# A nanobody against a DUF4160 domain-containing protein

Target, a DUF4160 domain-containing protein from Desulfovibrionaceae: MGTIKRFGKVRLAVFGGEHGRAHFHLAGPGFQCSLDLETLEMLASDAPPAVLRQVREWARANHDVIMAAWEEWNE

Starting nanobody (VHH, 120 residues): QVQLQESGGGLVQAGGSLRLSCAASGSISSRNVMGWYRQAPGKQRELVAAISSKGGTYYANSVKGRFTISRDNAANTVYLQMNSLKPEDTAVYYCNVKDIANYENIPDYWGQGTQVTVSS

Computed backbone of the complex, before any changes:
């Protein structure tokens, strides 16, 4: 498991050995979810709306970092 | 420290092309991402395209099919071929390099920026 970014008590992580569409995970107090790497759409579960706005803003600006982590651990 | 030297910006008519280059000097890990951000007046800086040291690429939706990013790992140089330019591509373009040897602390480095102006 590789944490890429922390947003307070929320962490954004990319896992190794995964299949399917490139994606990343968020984990925080009372929630876990996954988002599509390319579109930033939620693939599974749910997250607080304020967290999603913050994460998506960061991810749009740092898509290169998330892409590189996926490439390293899943390709 | 890493220093970035950008070149290739300028004024071009809509439909035209430009090629940006950015050479990195100094010490960076073999695990890095090079890319281009742009910022138009009054707007936030946005990621345009990126390429990892392993060759993975990313493009913003607004530039897919028109821009091509490439790199020369031996020269630590990244290129952005910009075709079919539109007035909305007008911005200062910034070279960026991120050292991703340790994802918990990602040093990044920025060029001074090069102006791209696309006239209608």
């Amino acid at each position: 498991m590789g944490t890429i970014k922390r947003f307070g008590k929320v962490r954004l992580a990319v896992f190794g050995g995964e299949h399917g569409r490139a994606h990343f995970h968020l984990a925080g107090p009372g929630f876990q979810c996954s988002l599509d790497l390319e579109t930033l759409e939620m693939l599974a579960s749910d997250a607080p709306p304020a967290v999603l706005r913050q994460v998506r803003e960061w991810a749009r600006a740092n898509h290169d970092v998330i892409m590189a982590a996926w490439e390293e651990w899943n390709e | 420290q890493v220093q970035l030297q950008e070149s290739g910006g300028g004024l071009v008519q809509a439909g035209g092309s430009l090629r940006l280059s950015c050479a990195a000097s100094g010490s960076i890990s073999s695990r890095n991402v090079m890319g281009w951000y742009r910022q138009a007046p009054g707007k936030q800086r946005e990621l345009v395209a990126a390429i990892s040291s392993k060759g993975g690429t990313y493009y913003a939706n607004s530039v897919k099919g028109r821009f091509t990013i490439s790199r020369d790992n031996a020269a630590n140089t990244v290129y952005l071929q910009m075709n079919s330019l539109k007035p909305e591509d007008t911005a200062v373009y910034y070279c960026n390099v991120k050292d991703i040897a340790n994802y918990e602390n990602i040093p990044d480095y920025w060029g001074q920026g090069t102006q791209v102006t696309v006239s209608s």

The site centers on the target's helical stretch from Arg60 to Trp73, where acidic Asp64, Glu71 and Glu72 flank nonpolar Val65, Met67, Ala68 and Ala69. All three CDR loops of the starting binder reach this stretch, as do its framework residues Tyr37 and Leu47. Numbering is sequential along each chain and follows no antibody scheme.

All structures and effects on binding here are computed predictions, not measurements. Each round makes one or more replacements in the parent sequence, meaning the best design so far.

## CDR2 and CDR3 along the helix

Round 1 tries Y58L/I100V/Y103H, and predicted affinity turns out lower. In CDR3, Tyr103 lies against target Ile4, Val65, Ala69 and Trp73 and hydrogen bonds to the Ala69 backbone. The smaller histidine keeps only Ile4 and adds a hydrogen bond to target Glu72. Nearby, Val100 settles against target Ala68, while Leu58 in CDR2 still meets target His63. Binder Leu47 and Ala50 lose their contacts, although Tyr37 gains a bond to target Asp64. Lost packing is a plausible cost, but no single replacement can be blamed.

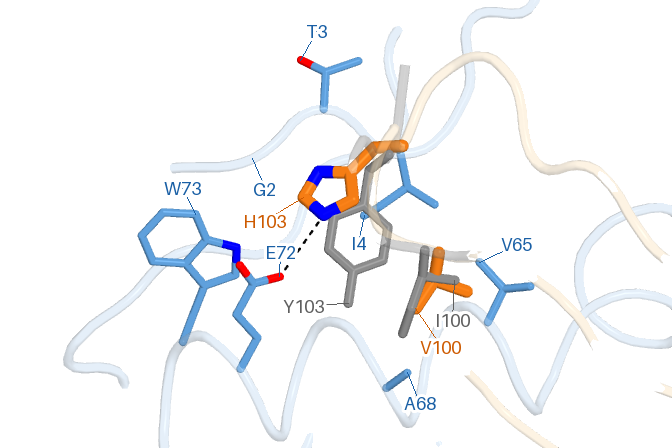
Y103H and I100V near target Ile4, Ala68, Glu72 and Trp73, with old side chains in gray, new ones in orange and target residues in blue. Throughout, dashed lines are the polar contacts of just the one model drawn; the description keeps to bonds found in a majority of the models.

Round 2 turns to S52V in CDR2, and modelled binding suffers. Ser52 hydrogen bonds to target Glu71. Valine has no hydroxyl and rests on target Ala68 instead, while binder Tyr58 picks up target Met67. The added nonpolar contact apparently does not repay taking a partner away from a carboxylate.

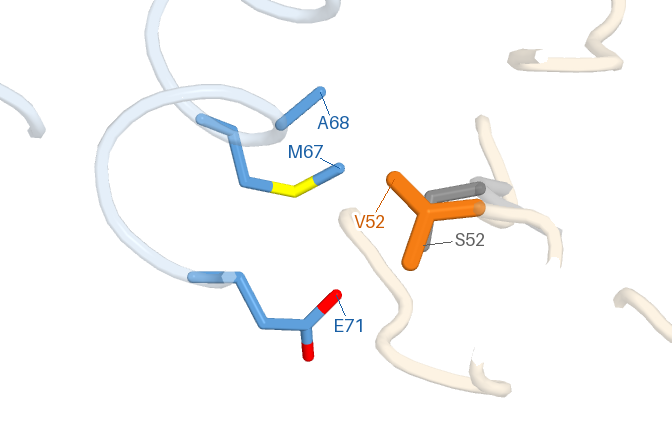
S52V beside target Met67, Ala68 and Glu71.

In round 3, Y58N weakens predicted affinity for the target. Like the tyrosine, asparagine touches target His63, and it adds a hydrogen bond there. Binder Lys54 also gains contact with target Glu72. In the framework, however, Tyr37 loses its bond to the backbone of target Ala61, and Leu47 leaves target His63 and Asp64. The aromatic ring may help seat this end of the helix against the framework.

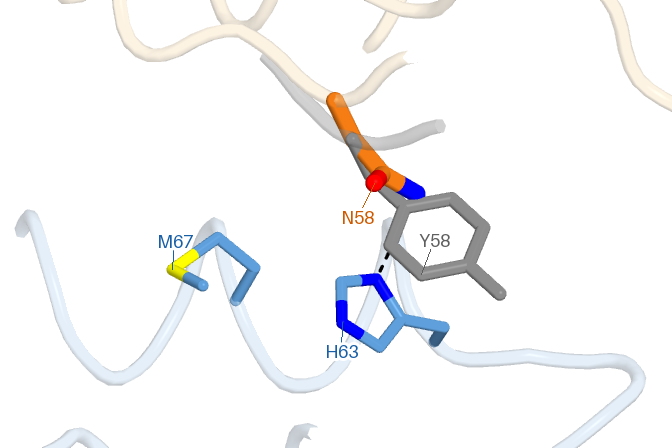
Y58N beside target His63 and Met67.

Taken together, the round 4 replacements K54R/G56S/K98R appear roughly neutral for predicted binding, and the parent sequence stays. In CDR2, Arg54 leans on target Glu71 as lysine does. Ser56 keeps glycine's backbone bond to that glutamate, adds another hydrogen bond to it, and touches both it and target Met67. In CDR3, Arg98 preserves the salt bridge to target Asp64 and the packing with Asp64 and Val65, and adds a bond to target Asn62. Binder Tyr103 gains a bond to the backbone of target Ala68. More contacts need not make a better design.

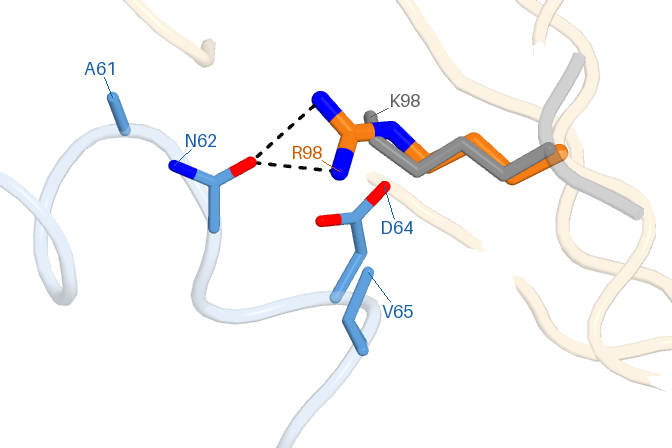
K98R among target Ala61, Asn62, Asp64 and Val65.

Round 5 isolates K54R, and in computed binding the variant is improved, so it becomes the parent sequence. Both lysine and arginine lie against target Glu71, so the contacts do not explain the gain. The broader guanidinium group may suit this acidic end of the helix. The result also suggests that the other replacements in round 4 offset its benefit.

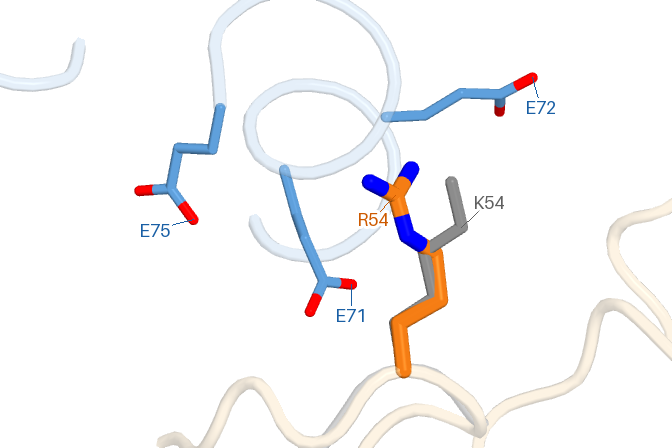
K54R near target Glu71, Glu72 and Glu75.

## CDR1 and the surface facing target His63 and Asp64

When R31I is applied in round 6, binding is expected to weaken sharply. Arg31 in CDR1 forms a salt bridge with target Glu72, which the short, uncharged isoleucine only grazes. Binder Leu47 gains contact with target Ala61, but this seems a poor exchange for the charge pair.

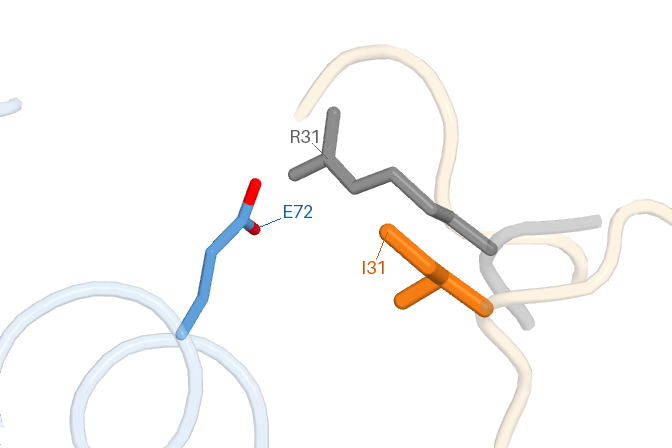
R31I opposite target Glu72.

Predicted affinity following Y58Q, in round 7, turns out lower. Glutamine keeps the contact with target His63 and adds a hydrogen bond, while binder Ser52 and Ile100 gain packing with target Ala68 and Val65, respectively. Yet the framework contacts of Tyr37 and Leu47 disappear, as in round 3. A longer amide seems no substitute for the ring either.

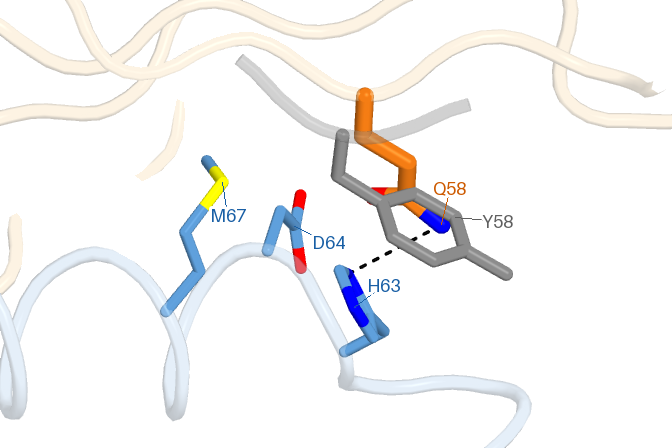
Y58Q beside target His63, Asp64 and Met67.

As for N96Y in round 8, modelled binding suffers. Asn96, at the base of CDR3, hardly reaches target Asp64, whereas tyrosine is long enough to hydrogen bond to it. Again binder Tyr37 loses the backbone of target Ala61, and Leu47 loses target His63 and Asp64. Making room for the ring may shift the helix off the framework.

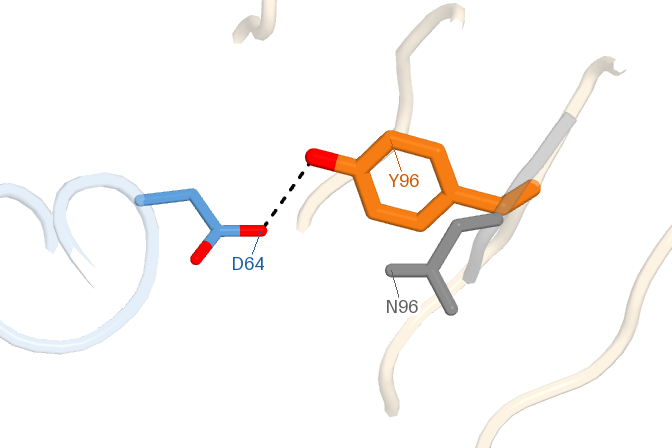
N96Y next to target Asp64.

In round 9, V33H greatly weakens predicted affinity for the target. Val33 in CDR1 sits against target Asp64. The histidine variant cannot be placed reliably on the target, so its contacts are unknown. One possibility is that an imidazole ring is too bulky for this spot.

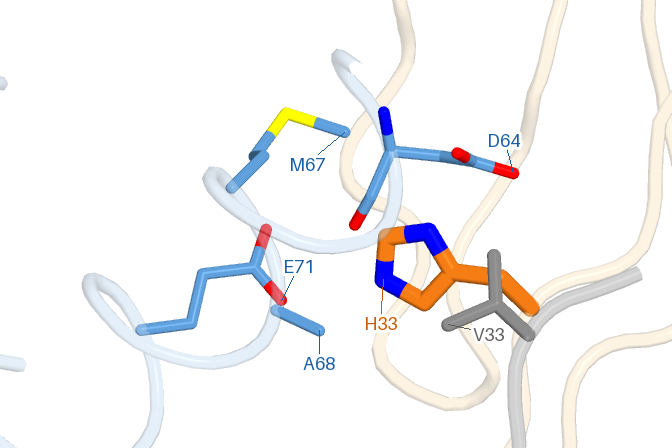
V33H with target Asp64, Met67, Ala68 and Glu71.

## Around target Glu71, Glu72 and Trp73

Taken on its own in round 10, S52I appears to strongly disfavor binding in the prediction. Isoleucine trades serine's hydrogen bond to target Glu71 for packing against Ala68 and Glu71, and binder Tyr58 gains target Met67. Its CDR2 neighbors also let go of Glu71: Arg54 loses its contact and Gly56 its backbone bond. Together with S52V, this suggests that a small hydrogen-bonding side chain lets the loop fit around the glutamate.

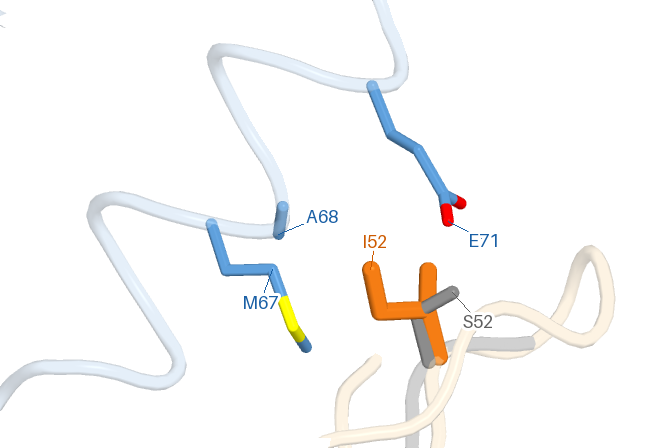
S52I beside target Met67, Ala68 and Glu71.

Round 11 tests R31Y, and in computed binding the variant is impaired. The salt bridge to target Glu72 goes, and tyrosine finds no lasting partner. The penalty is smaller than with isoleucine, for reasons the contacts do not show, but both results point to a need for positive charge here.

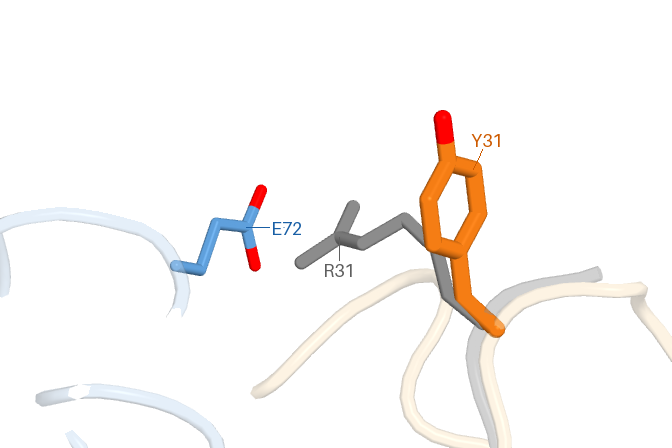
R31Y opposite target Glu72.

When Y103Q is applied in round 12, the hold on the target is predicted to weaken greatly. In the parent sequence, Tyr103 spans target Ile4, Val65, Ala69 and Trp73 and hydrogen bonds to Glu72 and the Ala69 backbone. Glutamine makes no stable contact at all. Elsewhere, binder Arg54 swaps its packing with target Glu71 for a bond to that residue's backbone, and Ile100 meets target Ala68. A flexible polar chain probably cannot cover the nonpolar patch as an aromatic ring does.

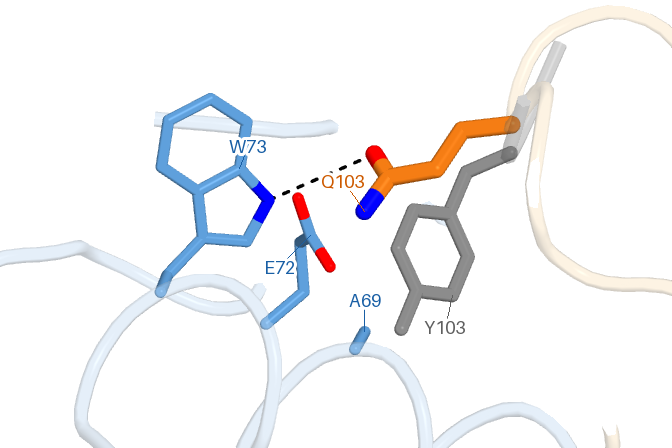
Y103Q near target Ala69, Glu72 and Trp73, with the old binder laid onto the new pose.

## The center of the interface and its flanking loops

Round 13 brings A50Y, after which predicted affinity is lower. Ala50, at the start of CDR2, touches only target Asp64. Tyrosine reaches target His63, Asp64 and Met67 and hydrogen bonds to His63. Binder Tyr58 also engages target Glu38, and Ile100 meets target Val65. But the framework contacts of Tyr37 and Leu47 are lost, so, as with N96Y, extra bulk near target Asp64 may unseat the helix.

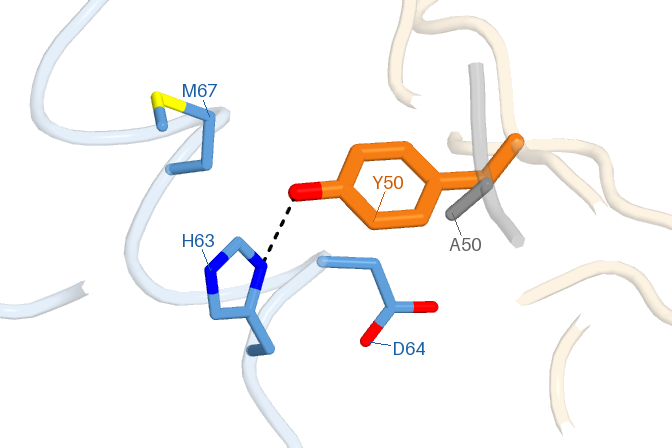
A50Y among target His63, Asp64 and Met67.

With A50M/G56R/Y103K in round 14, modelled binding suffers badly. The replaced residues supply packing with target Asp64, a backbone bond to target Glu71 and the aromatic cover over target Ile4 and Trp73. No trustworthy arrangement of the new complex emerges. Losing binder Tyr103 is a reasonable suspect after round 12, but the three effects cannot be separated.

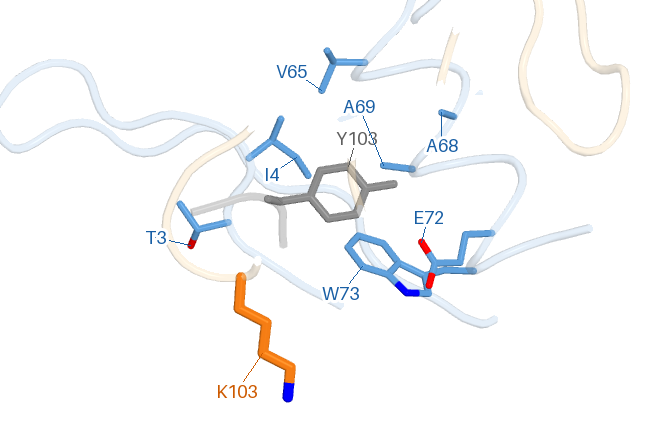
Y103K near target Ile4, Val65, Ala69 and Trp73, with the variant laid onto the earlier design's pose.

In round 15, V33N improves predicted affinity for the target and joins K54R in the parent sequence. Valine offers target Asp64 only nonpolar contact. Asparagine keeps that contact and hydrogen bonds to both the side chain and the backbone of Asp64, while binder Arg54 gains target Glu72. Given the histidine result, polarity alone seems insufficient. The likely advantage is a polar group on a side chain close to valine in size.

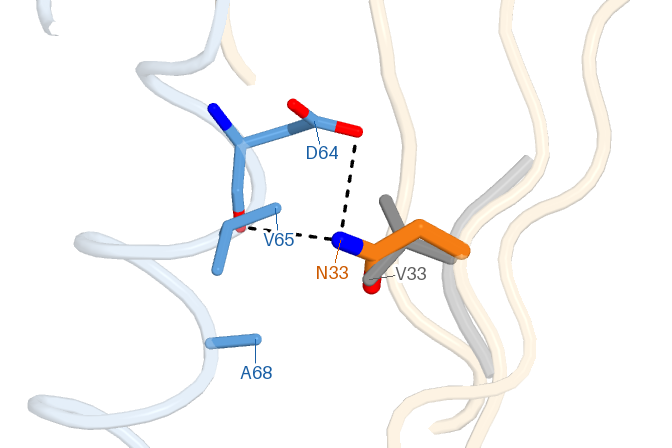
V33N beside target Asp64, Val65 and Ala68.

Taken on its own in round 16, G56S appears about neutral for computed binding and is not kept. Glycine bonds to target Glu71 through its backbone, whereas serine uses its side chain and also touches target Met67. Binder Arg31 and Arg54 both lose packing with target Glu72, so gains and losses may cancel.

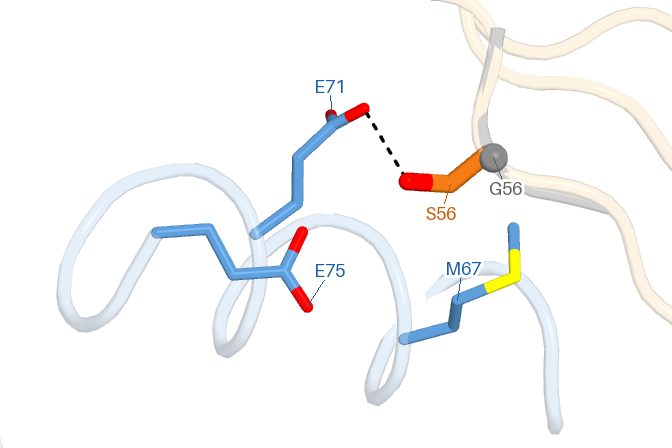
G56S near target Met67, Glu71 and Glu75.

Round 17 tests K98I, and in predicted binding the variant is severely impaired. Lys98 lays its chain along target Asp64 and Val65 and ends in a salt bridge to Asp64. With isoleucine there is no dependable binding pose to inspect. Since arginine keeps the bridge and is tolerated within the round 4 combination, the lost charge is a likely cause, though the branched shape may contribute.

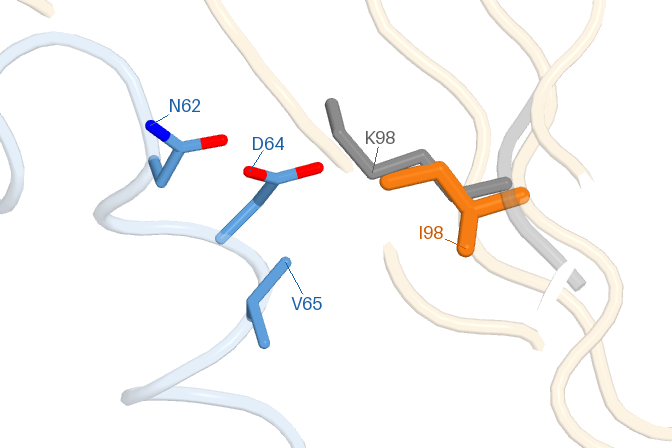
K98I near target Asn62, Asp64 and Val65, with the variant laid onto the earlier design's pose.

When G56S/I100L/I106V is applied in round 18, binding is expected to strengthen, and all three replacements are kept. Ser56 touches target Met67 and now holds target Glu71 through both backbone and side chain. In CDR3, Ile100 only brushes target Ala68, whereas Leu100 rests on target Val65, from which the shorter Val106 largely withdraws. Binder Tyr103 gains target Ala68 and Glu104 gains target Thr3, while Arg31 loses packing with target Glu72. Because G56S alone is about neutral, the gain probably involves the CDR3 replacements, with or without help from the serine.

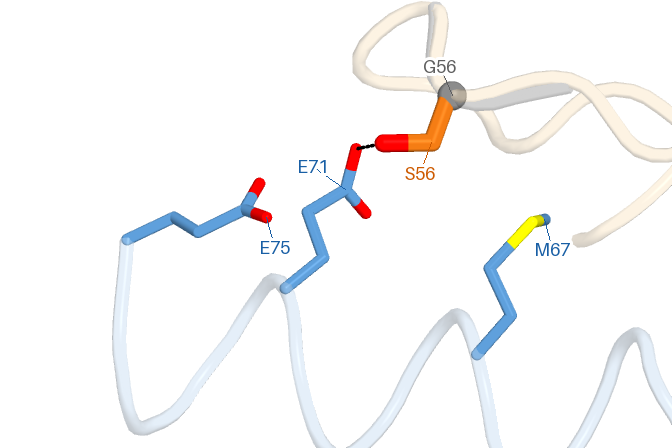
G56S in the round 18 variant, with target Met67, Glu71 and Glu75.

## The whole interface

The best design carries V33N/K54R/G56S/I100L/I106V. It is predicted to bind far better than the starting nanobody, and its interface is modelled with confidence.

Final sequence: QVQLQESGGGLVQAGGSLRLSCAASGSISSRNNMGWYRQAPGKQRELVAAISSRGSTYYANSVKGRFTISRDNAANTVYLQMNSLKPEDTAVYYCNVKDLANYENVPDYWGQGTQVTVSS

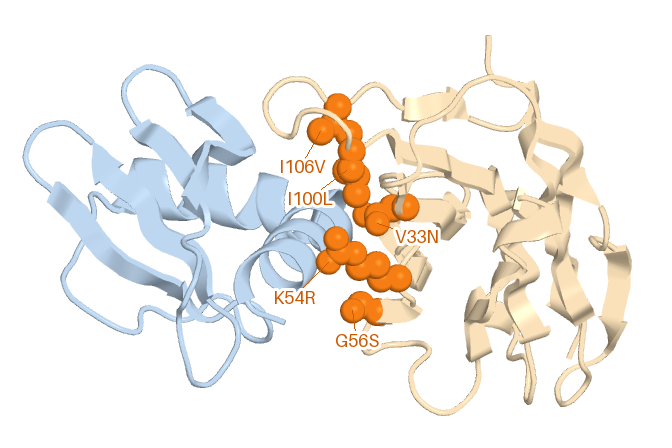
The whole final complex, with the target in pale blue, the binder in pale orange and side chains that differ from the start as orange spheres.

The predictions favor a binder that meets the target's acidic residues with positive charges and compact hydrogen-bond donors. Target Asp64 pairs with binder Lys98 and Asn33. Target Glu71 and Glu72 form salt bridges with binder Arg31 and lie against Arg54, while binder Ser52 and Ser56 hydrogen bond to Glu71.

Aromatic rings are favored at binder position 103, over target Ile4, Ala68, Ala69 and Trp73, and at position 58, against target His63. Binder Leu100 covers target Val65, though it is tested only in combination.

The predictions disfavor removing the charge at binder positions 31 or 98, placing branched nonpolar side chains at 52, and exchanging the tyrosines at 58 or 103 for amides. They also disfavor rings at 33, 50 or 96, close to target Asp64. A new hydrogen bond is a poor trade here whenever it comes at the cost of the framework contacts made by Tyr37 and Leu47.